The starting design is a 64-residue helical minibinder that lies with its second helix against a peptidoglycan-N-acetylglucosamine deacetylase from Bacilli. All structures and effects on binding described here are computed estimates, and none has been tested in the lab.

Target sequence: MKKWILPTLLMLLLTACGDTPENDGKALEEKNASNEENHSNKDKNNGEVPASTNGETPDDTEETDEGQEEQEEPGKGEEDEEVASPDENTSVTPQYIVNPGNYSIEPIQDAISEVVLLTIDDAPDRYALEMAKTLQELNVKAIFFVNGHFIETEEEKAVLKKIYDMGFPIGNHTMSHKSLDNIPEDKQYEEIMELNERIEEITGEKPRFFRAPFGANTDYVRELVKEEGMILMNWTYGYDWEAEYREPEALKEIMINSDQLRNGANLLMHDREWTNEALPGIVKGLQEKGYQIVDPDLIGAEEEVTTSE

Starting binder sequence: QESEEDDDELEAEFEELYRKLKQAQKDGDDEARYELYNQIMRLLNKNAGSEKAQELQQRLRKFF

The two are predicted to dock like this:
């Protein structure tokens, strides 16, 4: 008789991954929410007029057309301007990397070390949008790692687009959540690259982050992910799949009081009801302990030294 | 001081879990692999300052 519940763990993670019980009536409701949250909040400001006042750059004439100064041969800094697509990635200078051995978030140079990273796998199933709204209200960020089988219908794709438009980075968690080292390399490629395409079609941007199902990486996947410019990570700890932590208060307590919590913790959570309910308390509890929630945009690719040896 | 016995105990615990991990991989048992990964990571993280733990961490890269 006591058995088991068993599959607690498996069931927790894998069930949620495999069988989607009942989808999300919630997505529907979101649909009705007032979409025009729009902008109208508008009363921007009352004196909107003045803005132009300084438009008259005292004399744009001096702009005779860029032609002049350029001859200064910009010198030579050496590189010249060929920064091909700086805007894309350089809008923010990296301050952290992911340790390739234990997946903790390590500061570069003088970035603060008391940070944790929030990550949410198996999105968007039933609670990811509500979790994103909670994080937005708390003014913190997380990575949502997305499974392809949760973005098959237009309604599901719209949920992902909303999460992205709220400013949350999207990570690749494979098309079908298979353990990658149990399938051939051409299938490993398909699981990752077809999802990158689908996410880019929905959001306009390729994912910057990758996490393998079960954390089961292969040398092929490591190389593919690196070649695609993505940052690969597992996690340092998480608990929301364990039977005793499928309850919001218990989950909150262990996430903020775990003996695994330390600087640079990379926290694994999932799109689940009890996790959604615990999320505000987890964030506030971590902040009360002195941690900042790191903005994933500050995480850069690691120098590649490792090619394994 | 730094205990050589602590390193020996760490390594003994690791080897037992690692042996089970290798067996779970052979069996295609993803649930067991996931549980063992988390157990090993908790063990190594409790010893993160140890050079022995760093050595042991490198061995996990075949699986994770």
């Amino acid at each position: 008789m006591k058995k088991w519940i068993l599959p607690t763990l498996l069931m927790l993670l894998l069930t949620a991954c495999g069988d989607t019980p009942e989808n999300d009536g919630k997505a529907l409701e979101e649909k009705n929410a007032s979409n025009e949250e729009n902008h109208s909040n508008k009363d921007k400001n009352n004196g909107e007029v003045p803005a132009s006042t300084n438009g008259e750059t005292p004399d744009d004439t001096e702009e005779t057309d860029e032609g002049q100064e350029e001859q200064e041969e910009p010198g030579k800094g050496e590189e010249d301007e060929e920064v091909a697509s700086p805007d894309e990635n350089t809008s923010v200078t990296p301050q952290y990397i992911v340790n390739p051995g234990n997946y903790s978030i390590e500061p570069i140079q003088d970035a603060i070390s008391e940070v944790v990273l929030l990550t949410i796998d198996d999105a968007p199933d039933r609670y990811a949008l509500e979790m994103a709204k909670t994080l937005q209200e708390l003014n913190v960020k997380a990575i949502f790692f997305v499974n392809g089988h949760f973005i098959e219908t237009e309604e599901e794709k719209a949920v992902l687009k909303k999460i992205y438009d709220m400013g949350f980075p999207i990570g690749n968690h494979t098309m079908s959540h298979k353990s990658l080292d149990n399938i051939p390399e051409d299938k490993q490629y398909e699981e990752i690259m077809e999802l990158n395409e689908r996410i880019e079609e929905i959001t306009g941007e390729k994912p910057r982050f990758f996490r393998a199902p079960f954390g089961a990486n292969t040398d092929y996947v490591r190389e593919l992910v690196k070649e695609e410019g993505m940052i690969l990570m597992n996690w340092t700890y998480g608990y929301d799949w364990e039977a005793e932590y499928r309850e919001p208060e218990a989950l909150k307590e262990i996430m903020i009081n775990s003996d695994q919590l330390r600087n640079g913790a990379n926290l694994l959570m999932h799109d689940r009801e009890w996790t959604n309910e615990a999320l505000p308390g987890i964030v506030k509890g971590l902040q009360e302990k002195g941690y900042q929630i790191v903005d994933p945009d500050l995480i850069g690719a690691e120098e590649e030294v490792t090619t394994s040896e | 001081q730094e205990s050589e016995e602590d390193d020996d105990e760490l390594e003994a615990e690791f080897e037992e879990l690692y042996r089970k991990l290798k067996q779970a991989q052979k069996d295609g048992d993803d649930e067991a692999r996931y549980e063992l990964y988390n157990q090993i990571m908790r063990l190594l993280n409790k010893n993160a300052g140890s050079e022995k733990a760093q050595e042991l961490q490198q061995r996990l890269r075949k699986f994770f």

At one end of helix 2, the binder's Arg33 forms a salt bridge with target Asp181, and its Tyr34 nestles among target Leu13, Phe214, Trp235 and Trp241. Binder Tyr37 and Asn38 hydrogen bond to target Asn234 and Trp235, respectively. Farther along, binder Arg42 and Asn45 meet the loops around target Thr236 and Gln260. Helix 3 rests beside target Pro100 and Asn102, and the binder's terminal Phe64 lies against target Gly215.

Each variant is built on the best design so far, the incumbent, and compared with it. Substitutions are always in the binder.

## Arg42Lys

Arg42Lys, in helix 2, ranks lower than the starting design. The arginine hydrogen bonds to the backbone of target Gly238, pairs with Glu242 and leans on Tyr239 and Gln260. Lysine keeps the Gln260 contact but pairs with target Asp259 in a shifted pose. Positive charge alone seems insufficient, perhaps because lysine lacks arginine's broad hydrogen-bonding group. Arg42 stays.

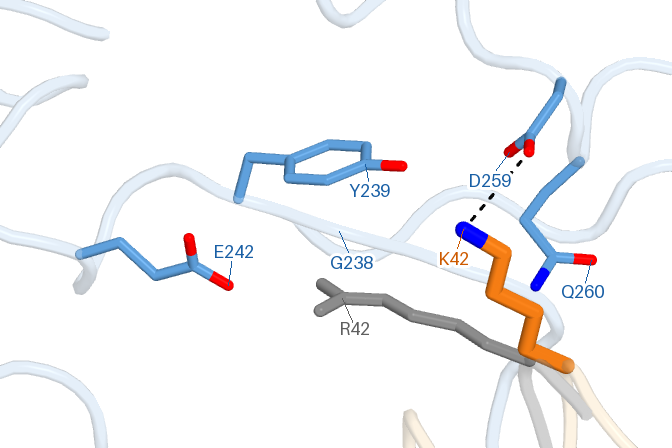
Arg42Lys, with the old side chain in gray, the new one in orange, and target Gly238, Tyr239, Glu242, Asp259 and Gln260 in blue. Each close-up shows one of several predicted models, with close polar atoms joined by dashes; the description keeps to bonds found in a majority of the models.

## Glu31Met and Gln57His

Together, Glu31Met in helix 2 and Gln57His in helix 3 rank higher, and both carry forward. Position 31 stays peripheral, trading a faint contact with target Leu14 for one with Phe214. At position 57, glutamine rests against target Asn102, while histidine also covers Gly101 and hydrogen bonds to its backbone. That closer fit could explain the gain, but neither substitution is tested alone, so the credit cannot be assigned.

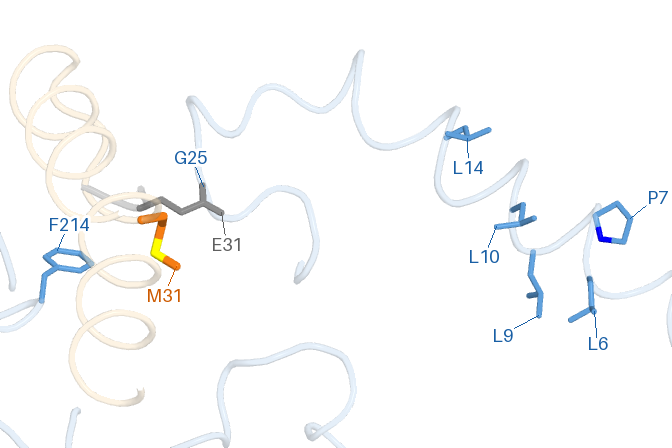
Glu31Met, shown with target residues including Leu9, Leu10, Leu14 and Phe214.

## His57Tyr

His57Tyr ranks higher and becomes the incumbent. Tyrosine gives up the hydrogen bond to target Gly101 but still lies against Gly101 and Asn102. Elsewhere, binder Asn45, Lys46 and Ala48 gain contact with target Gln260, Asp259 and Arg262, respectively. Glycine leaves the backbone exposed, so a broad ring may suit this loop and help the rest of the binder settle.

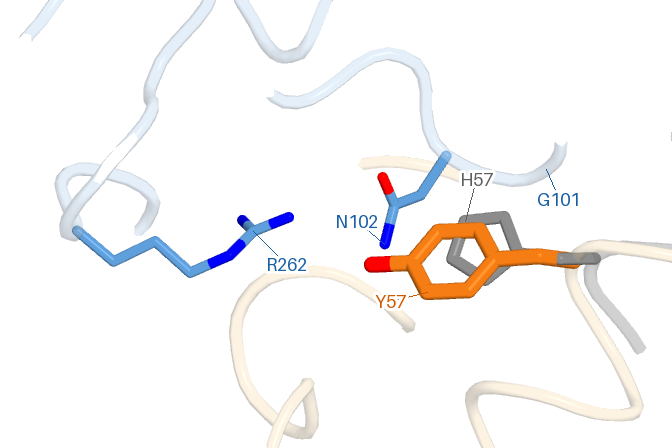
His57Tyr beside target Gly101, Asn102 and Arg262.

## Tyr57Arg

With Tyr57Arg, the design ranks lower. Arginine retains tyrosine's contact with target Asn102 but loses Gly101, and the packing of binder Asn45 and Ala48 against target Gln260 and Arg262 disappears. New hydrogen bonds from binder Asp30 and Tyr34 to target Ser179 and His270 apparently do not compensate. A flexible, charged chain may cover this loop less well than the ring.

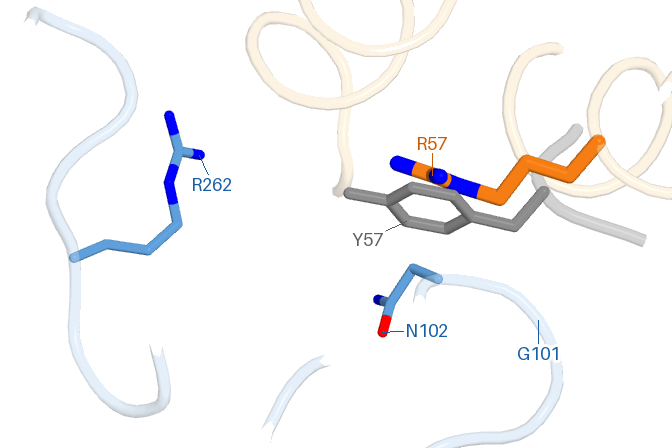
Tyr57Arg with target Gly101, Asn102 and Arg262.

## Phe64Pro

Phe64Pro, at the binder's C-terminus, ranks about level with the incumbent and is not kept. Phenylalanine touches target Gly215 while its backbone hydrogen bonds to Tyr103, Asn217 and Asn234. Proline only grazes target Asp181, Ala216 and Asn217. The pose shifts, and a new hydrogen bond from binder Gln25 to target Asp181 may offset the losses. The phenyl ring looks dispensable.

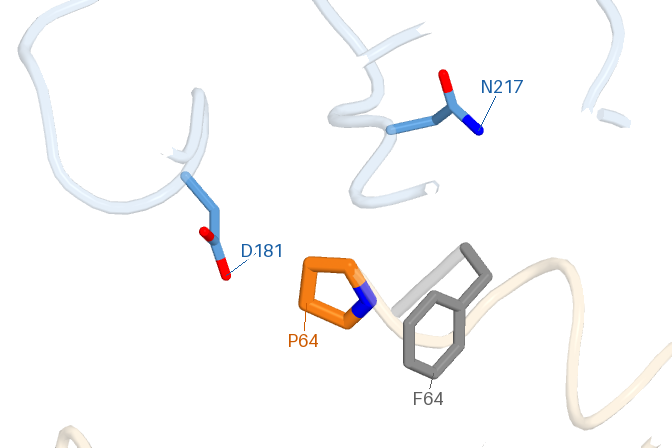
Phe64Pro near target Asp181 and Asn217, with the old binder superimposed on the new pose.

## Tyr57Leu

The Tyr57Leu variant ranks lower. Leucine reaches target Gly101 and Asn102 just as tyrosine does, so the local contacts say little. Farther away, binder Asn45 loses its hydrogen bond to target Thr236 and its packing against Gln260, and binder Lys46 no longer rests on target Asp259. The smaller side chain may seat the neighboring helix less well.

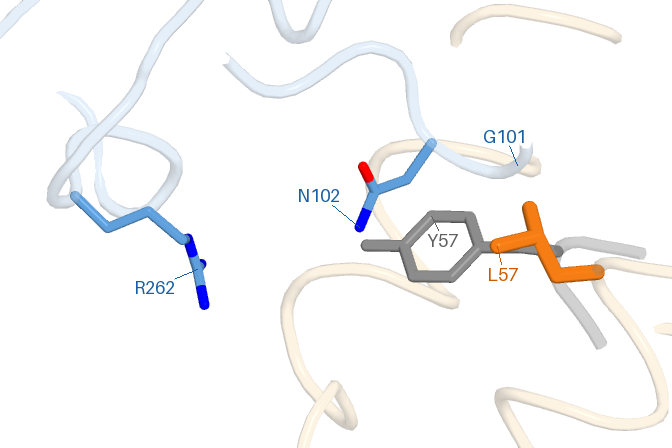
Tyr57Leu alongside target Gly101, Asn102 and Arg262.

## Glu35Ile

Glu35Ile, in helix 2, leaves the ranking essentially unchanged. Glutamate has no lasting contact with the target here, and isoleucine merely brushes target Leu13 and Leu14. The added hydrophobic surface probably buries too little to matter, and Glu35 remains.

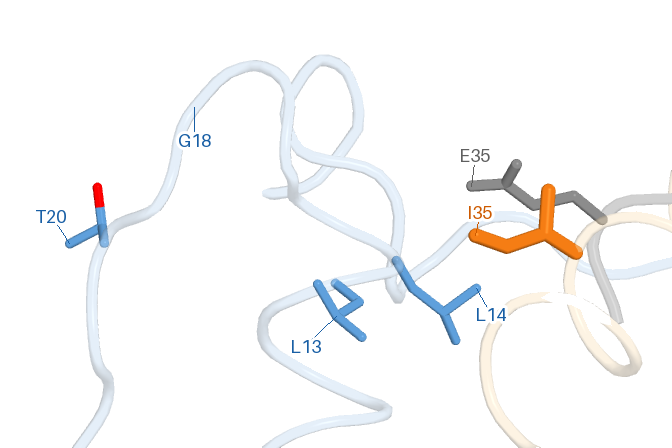
Glu35Ile with target Leu13, Leu14, Gly18 and Thr20.

## Met41His

Met41His, also in helix 2, ranks far lower. Methionine sits lightly among target Asn102, Trp235, Thr236 and Gln260. Histidine presses against Thr236 and hydrogen bonds to the target backbone there and at Trp235. The pose shifts, and binder Asn45 trades its backbone partner, target Thr236, for Gln260. A rigid polar ring may disturb a space that flexible methionine accommodates, so new hydrogen bonds need not improve predicted binding.

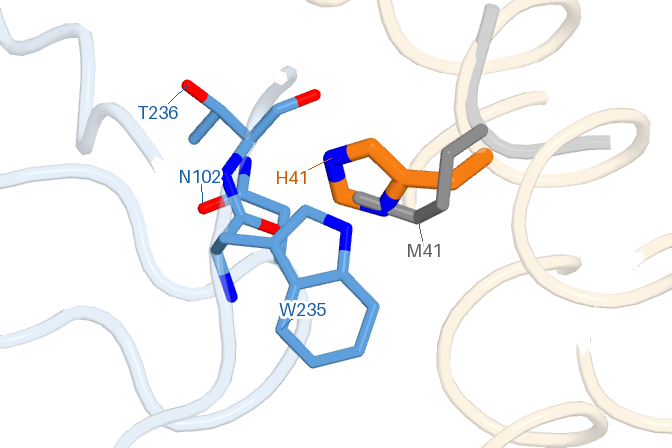
Met41His among target Asn102, Trp235 and Thr236.

## Tyr57Ile

Tyr57Ile ranks lower than the incumbent. Isoleucine keeps contact with target Gly101 but lets go of Asn102. As with leucine, binder Asn45 and Lys46 lose contacts at target Thr236, Gln260 and Asp259. Both results suggest that a branched hydrophobic group cannot stand in for tyrosine's reach and flat shape.

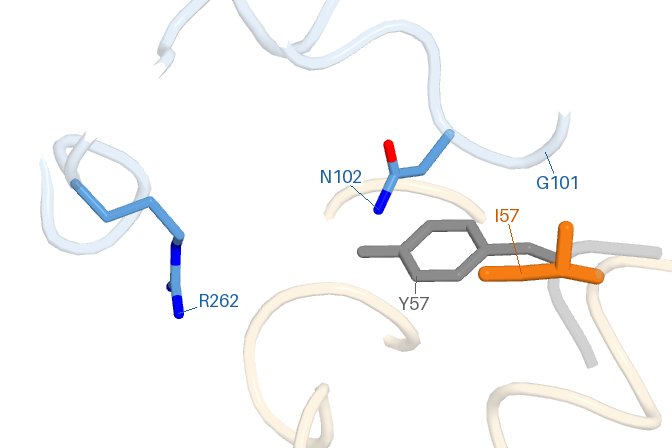
Tyr57Ile next to target Gly101, Asn102 and Arg262.

## Tyr57Asp

The design ranks far lower with Tyr57Asp. Where tyrosine covers target Gly101 and Asn102, aspartate scarcely reaches Gly101. The pose shifts, binder Asn45 loses its bond to target Thr236, and binder Ala48 and Arg61 lose their packing against target Arg262 and Pro100. A short carboxylate offers little surface and is costly to pull out of water, which may explain the size of the drop.

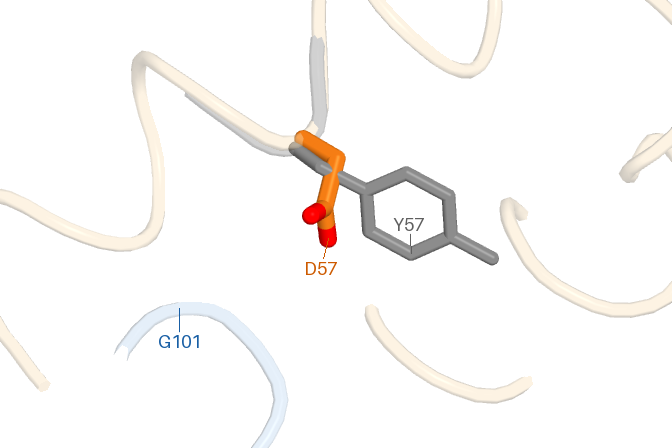
Tyr57Asp and target Gly101, with the old binder overlaid on the new pose.

## Arg33Gly

Arg33Gly, in helix 2, ranks far lower. The salt bridge to target Asp181 vanishes, leaving glycine with a glancing contact to target Phe214, and the binder adopts a different pose. That charge pair may hold this end of the helix in place, although glycine also tends to destabilize helices, and the variant cannot separate these effects.

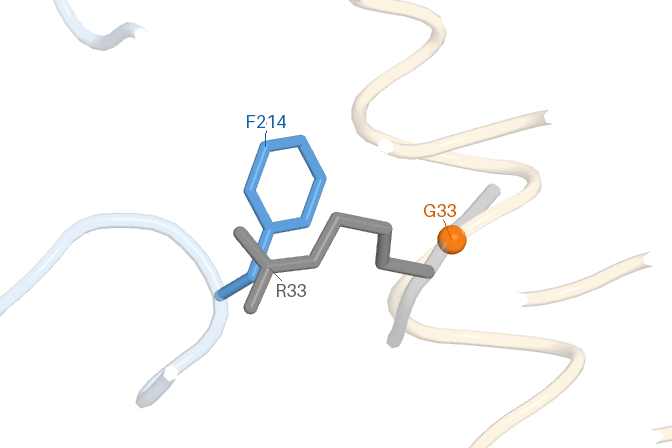
Arg33Gly near target Phe214, with the old binder aligned to the new pose.

## Gln25Asn

Gln25Asn, in helix 1, makes no appreciable difference to the ranking. Both amides only skim target Asp181, so shortening the side chain probably changes little. Binder Tyr37 gains a hydrogen bond to the backbone of target Trp235 without evident benefit, and the incumbent stands.

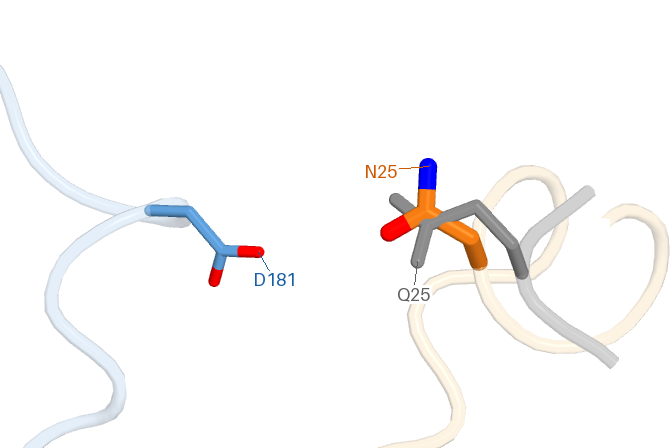
Gln25Asn beside target Asp181.

## Asn45Ile

Asn45Ile, late in helix 2, ranks far lower. Asparagine hydrogen bonds to the backbone of target Thr236 and to Gln260, against which it also rests. The variant cannot be placed reliably on the target, so its contacts are unknown. Isoleucine's side chain cannot hydrogen bond, and it plausibly leaves these polar partners unsatisfied.

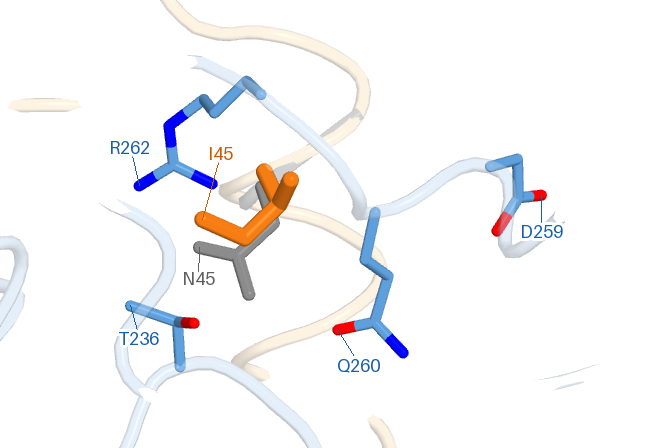
Asn45Ile superimposed on the earlier design's pose, with target Thr236, Asp259, Gln260 and Arg262.

## Met31Ile

Met31Ile ranks about the same, so methionine stays. It has only fleeting contact with target Ala16, Asp19 and Phe214, whereas isoleucine lies against target Asn23 and Asp24. Binder Gln25 and Asp30 also gain hydrogen bonds to target Asp181 and Ser179. The contacts do not explain why these additions bring no gain.

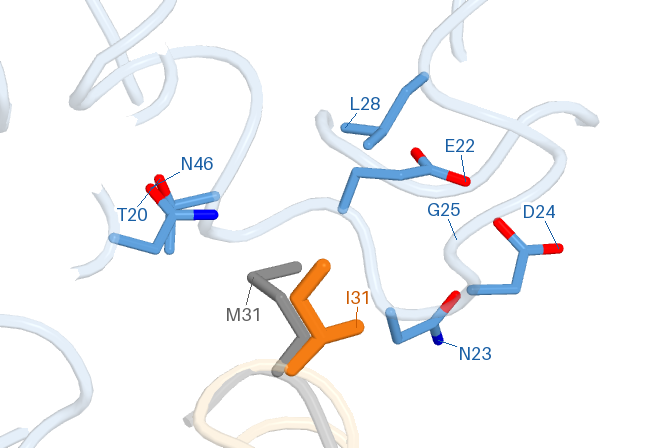
Met31Ile with target residues including Thr20, Asn23 and Asp24, and the old binder overlaid on the new pose.

## Phe64Gln

Phe64Gln ranks higher and is carried forward. Phenylalanine rests against target Gly215, while glutamine hydrogen bonds to that residue's backbone and lies along target Ala216. As the pose shifts, the binder's terminal backbone bonds to target Arg222 in place of Tyr103, Asn217 and Asn234. An amide may suit this loop because it engages exposed backbone, which neither the phenylalanine nor the proline side chain can do by hydrogen bonding.

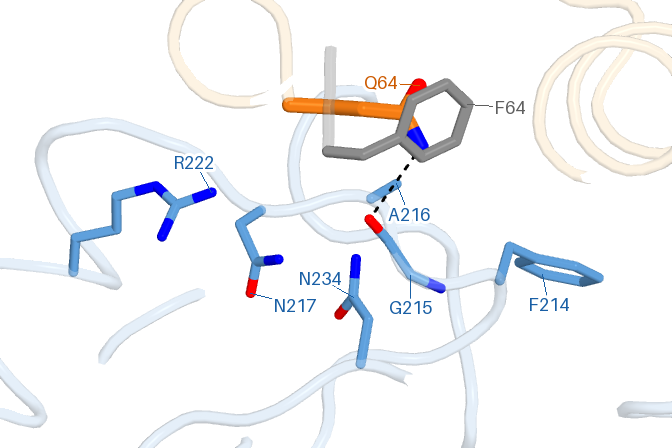
Phe64Gln with target Phe214, Gly215, Ala216, Asn217, Arg222 and Asn234.

## Tyr34Glu

Against the new incumbent, Tyr34Glu in helix 2 ranks far lower. Tyrosine fits among target Cys17, Phe214, Trp235 and Trp241, but glutamate keeps only Phe214 and the pose moves. The likely cost is lost aromatic packing, compounded by placing a charge in a hydrophobic patch.

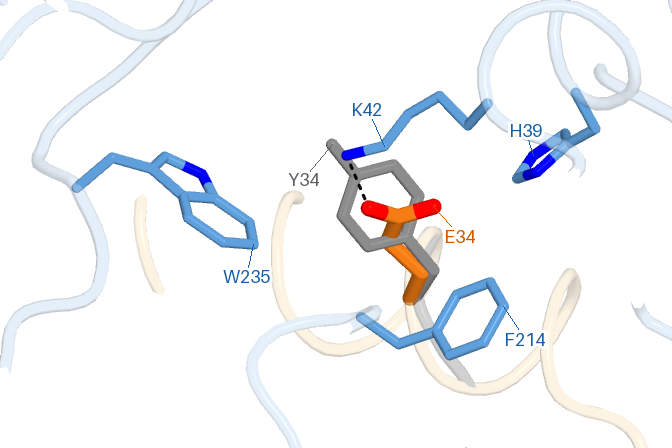
Tyr34Glu with target His39, Lys42, Phe214 and Trp235, and the old binder aligned to the new pose.

## Gln39Glu

Gln39Glu, in helix 2, roughly ties with the incumbent and is not adopted. Glutamine grazes target Ile5, and glutamate finds no steady partner. The pose shifts, costing binder Asp30 its hydrogen bond to target Asn182 and binder Ala48 its contact with target Arg262, which suggests that neither is essential.

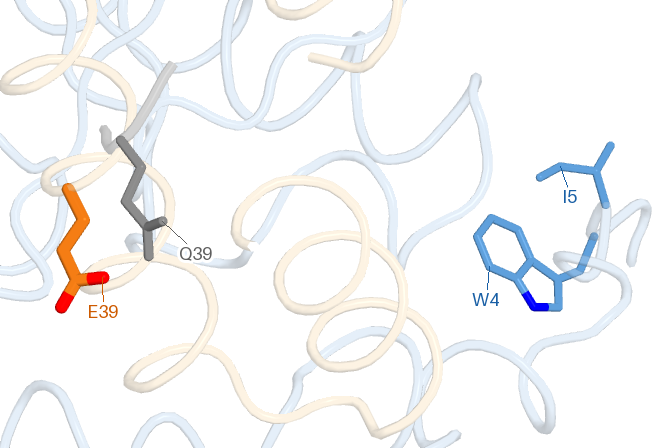
Gln39Glu near target Trp4 and Ile5.

## The resulting design

The best design overall is the Phe64Gln variant, which differs from the start by Glu31Met, Gln57Tyr and Phe64Gln. It ranks far higher than the starting design, and its interface is predicted with confidence.

Final binder sequence: QESEEDDDELEAEFEELYRKLKQAQKDGDDMARYELYNQIMRLLNKNAGSEKAQELYQRLRKFQ

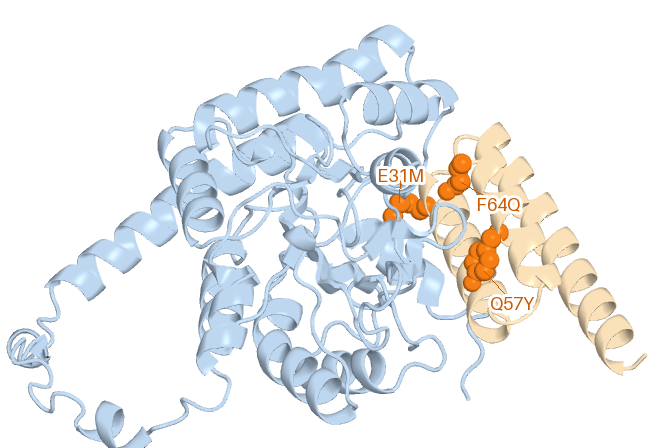
The final complex, with the target in pale blue, the binder in pale orange and the side chains that differ from the start as orange spheres.

The predictions favor a binder anchored through helix 2: Arg33 opposite target Asp181, the aromatic Tyr34 against target Phe214, Trp235 and Trp241, and the small amide of Asn45 bonded to target Thr236 and Gln260. They prefer flexible methionine to histidine at binder position 41. At 42 they prefer arginine to lysine, though the reason is uncertain, since the final arginine takes the same partners that lysine did. Binder Tyr37 and Asn38 retain their hydrogen bonds but are never varied.

Beyond that helix, the models favor tyrosine's broad ring at binder position 57, over target Gly101 and Asn102, and glutamine at 64 to reach the backbone of target Gly215. The single substitutions at peripheral binder positions 25, 31, 35 and 39 change little. The choices predicted to hurt include charged or branched aliphatic residues at 57, especially aspartate, along with glycine at 33, an acid at 34 and a hydrophobic replacement such as isoleucine at 45.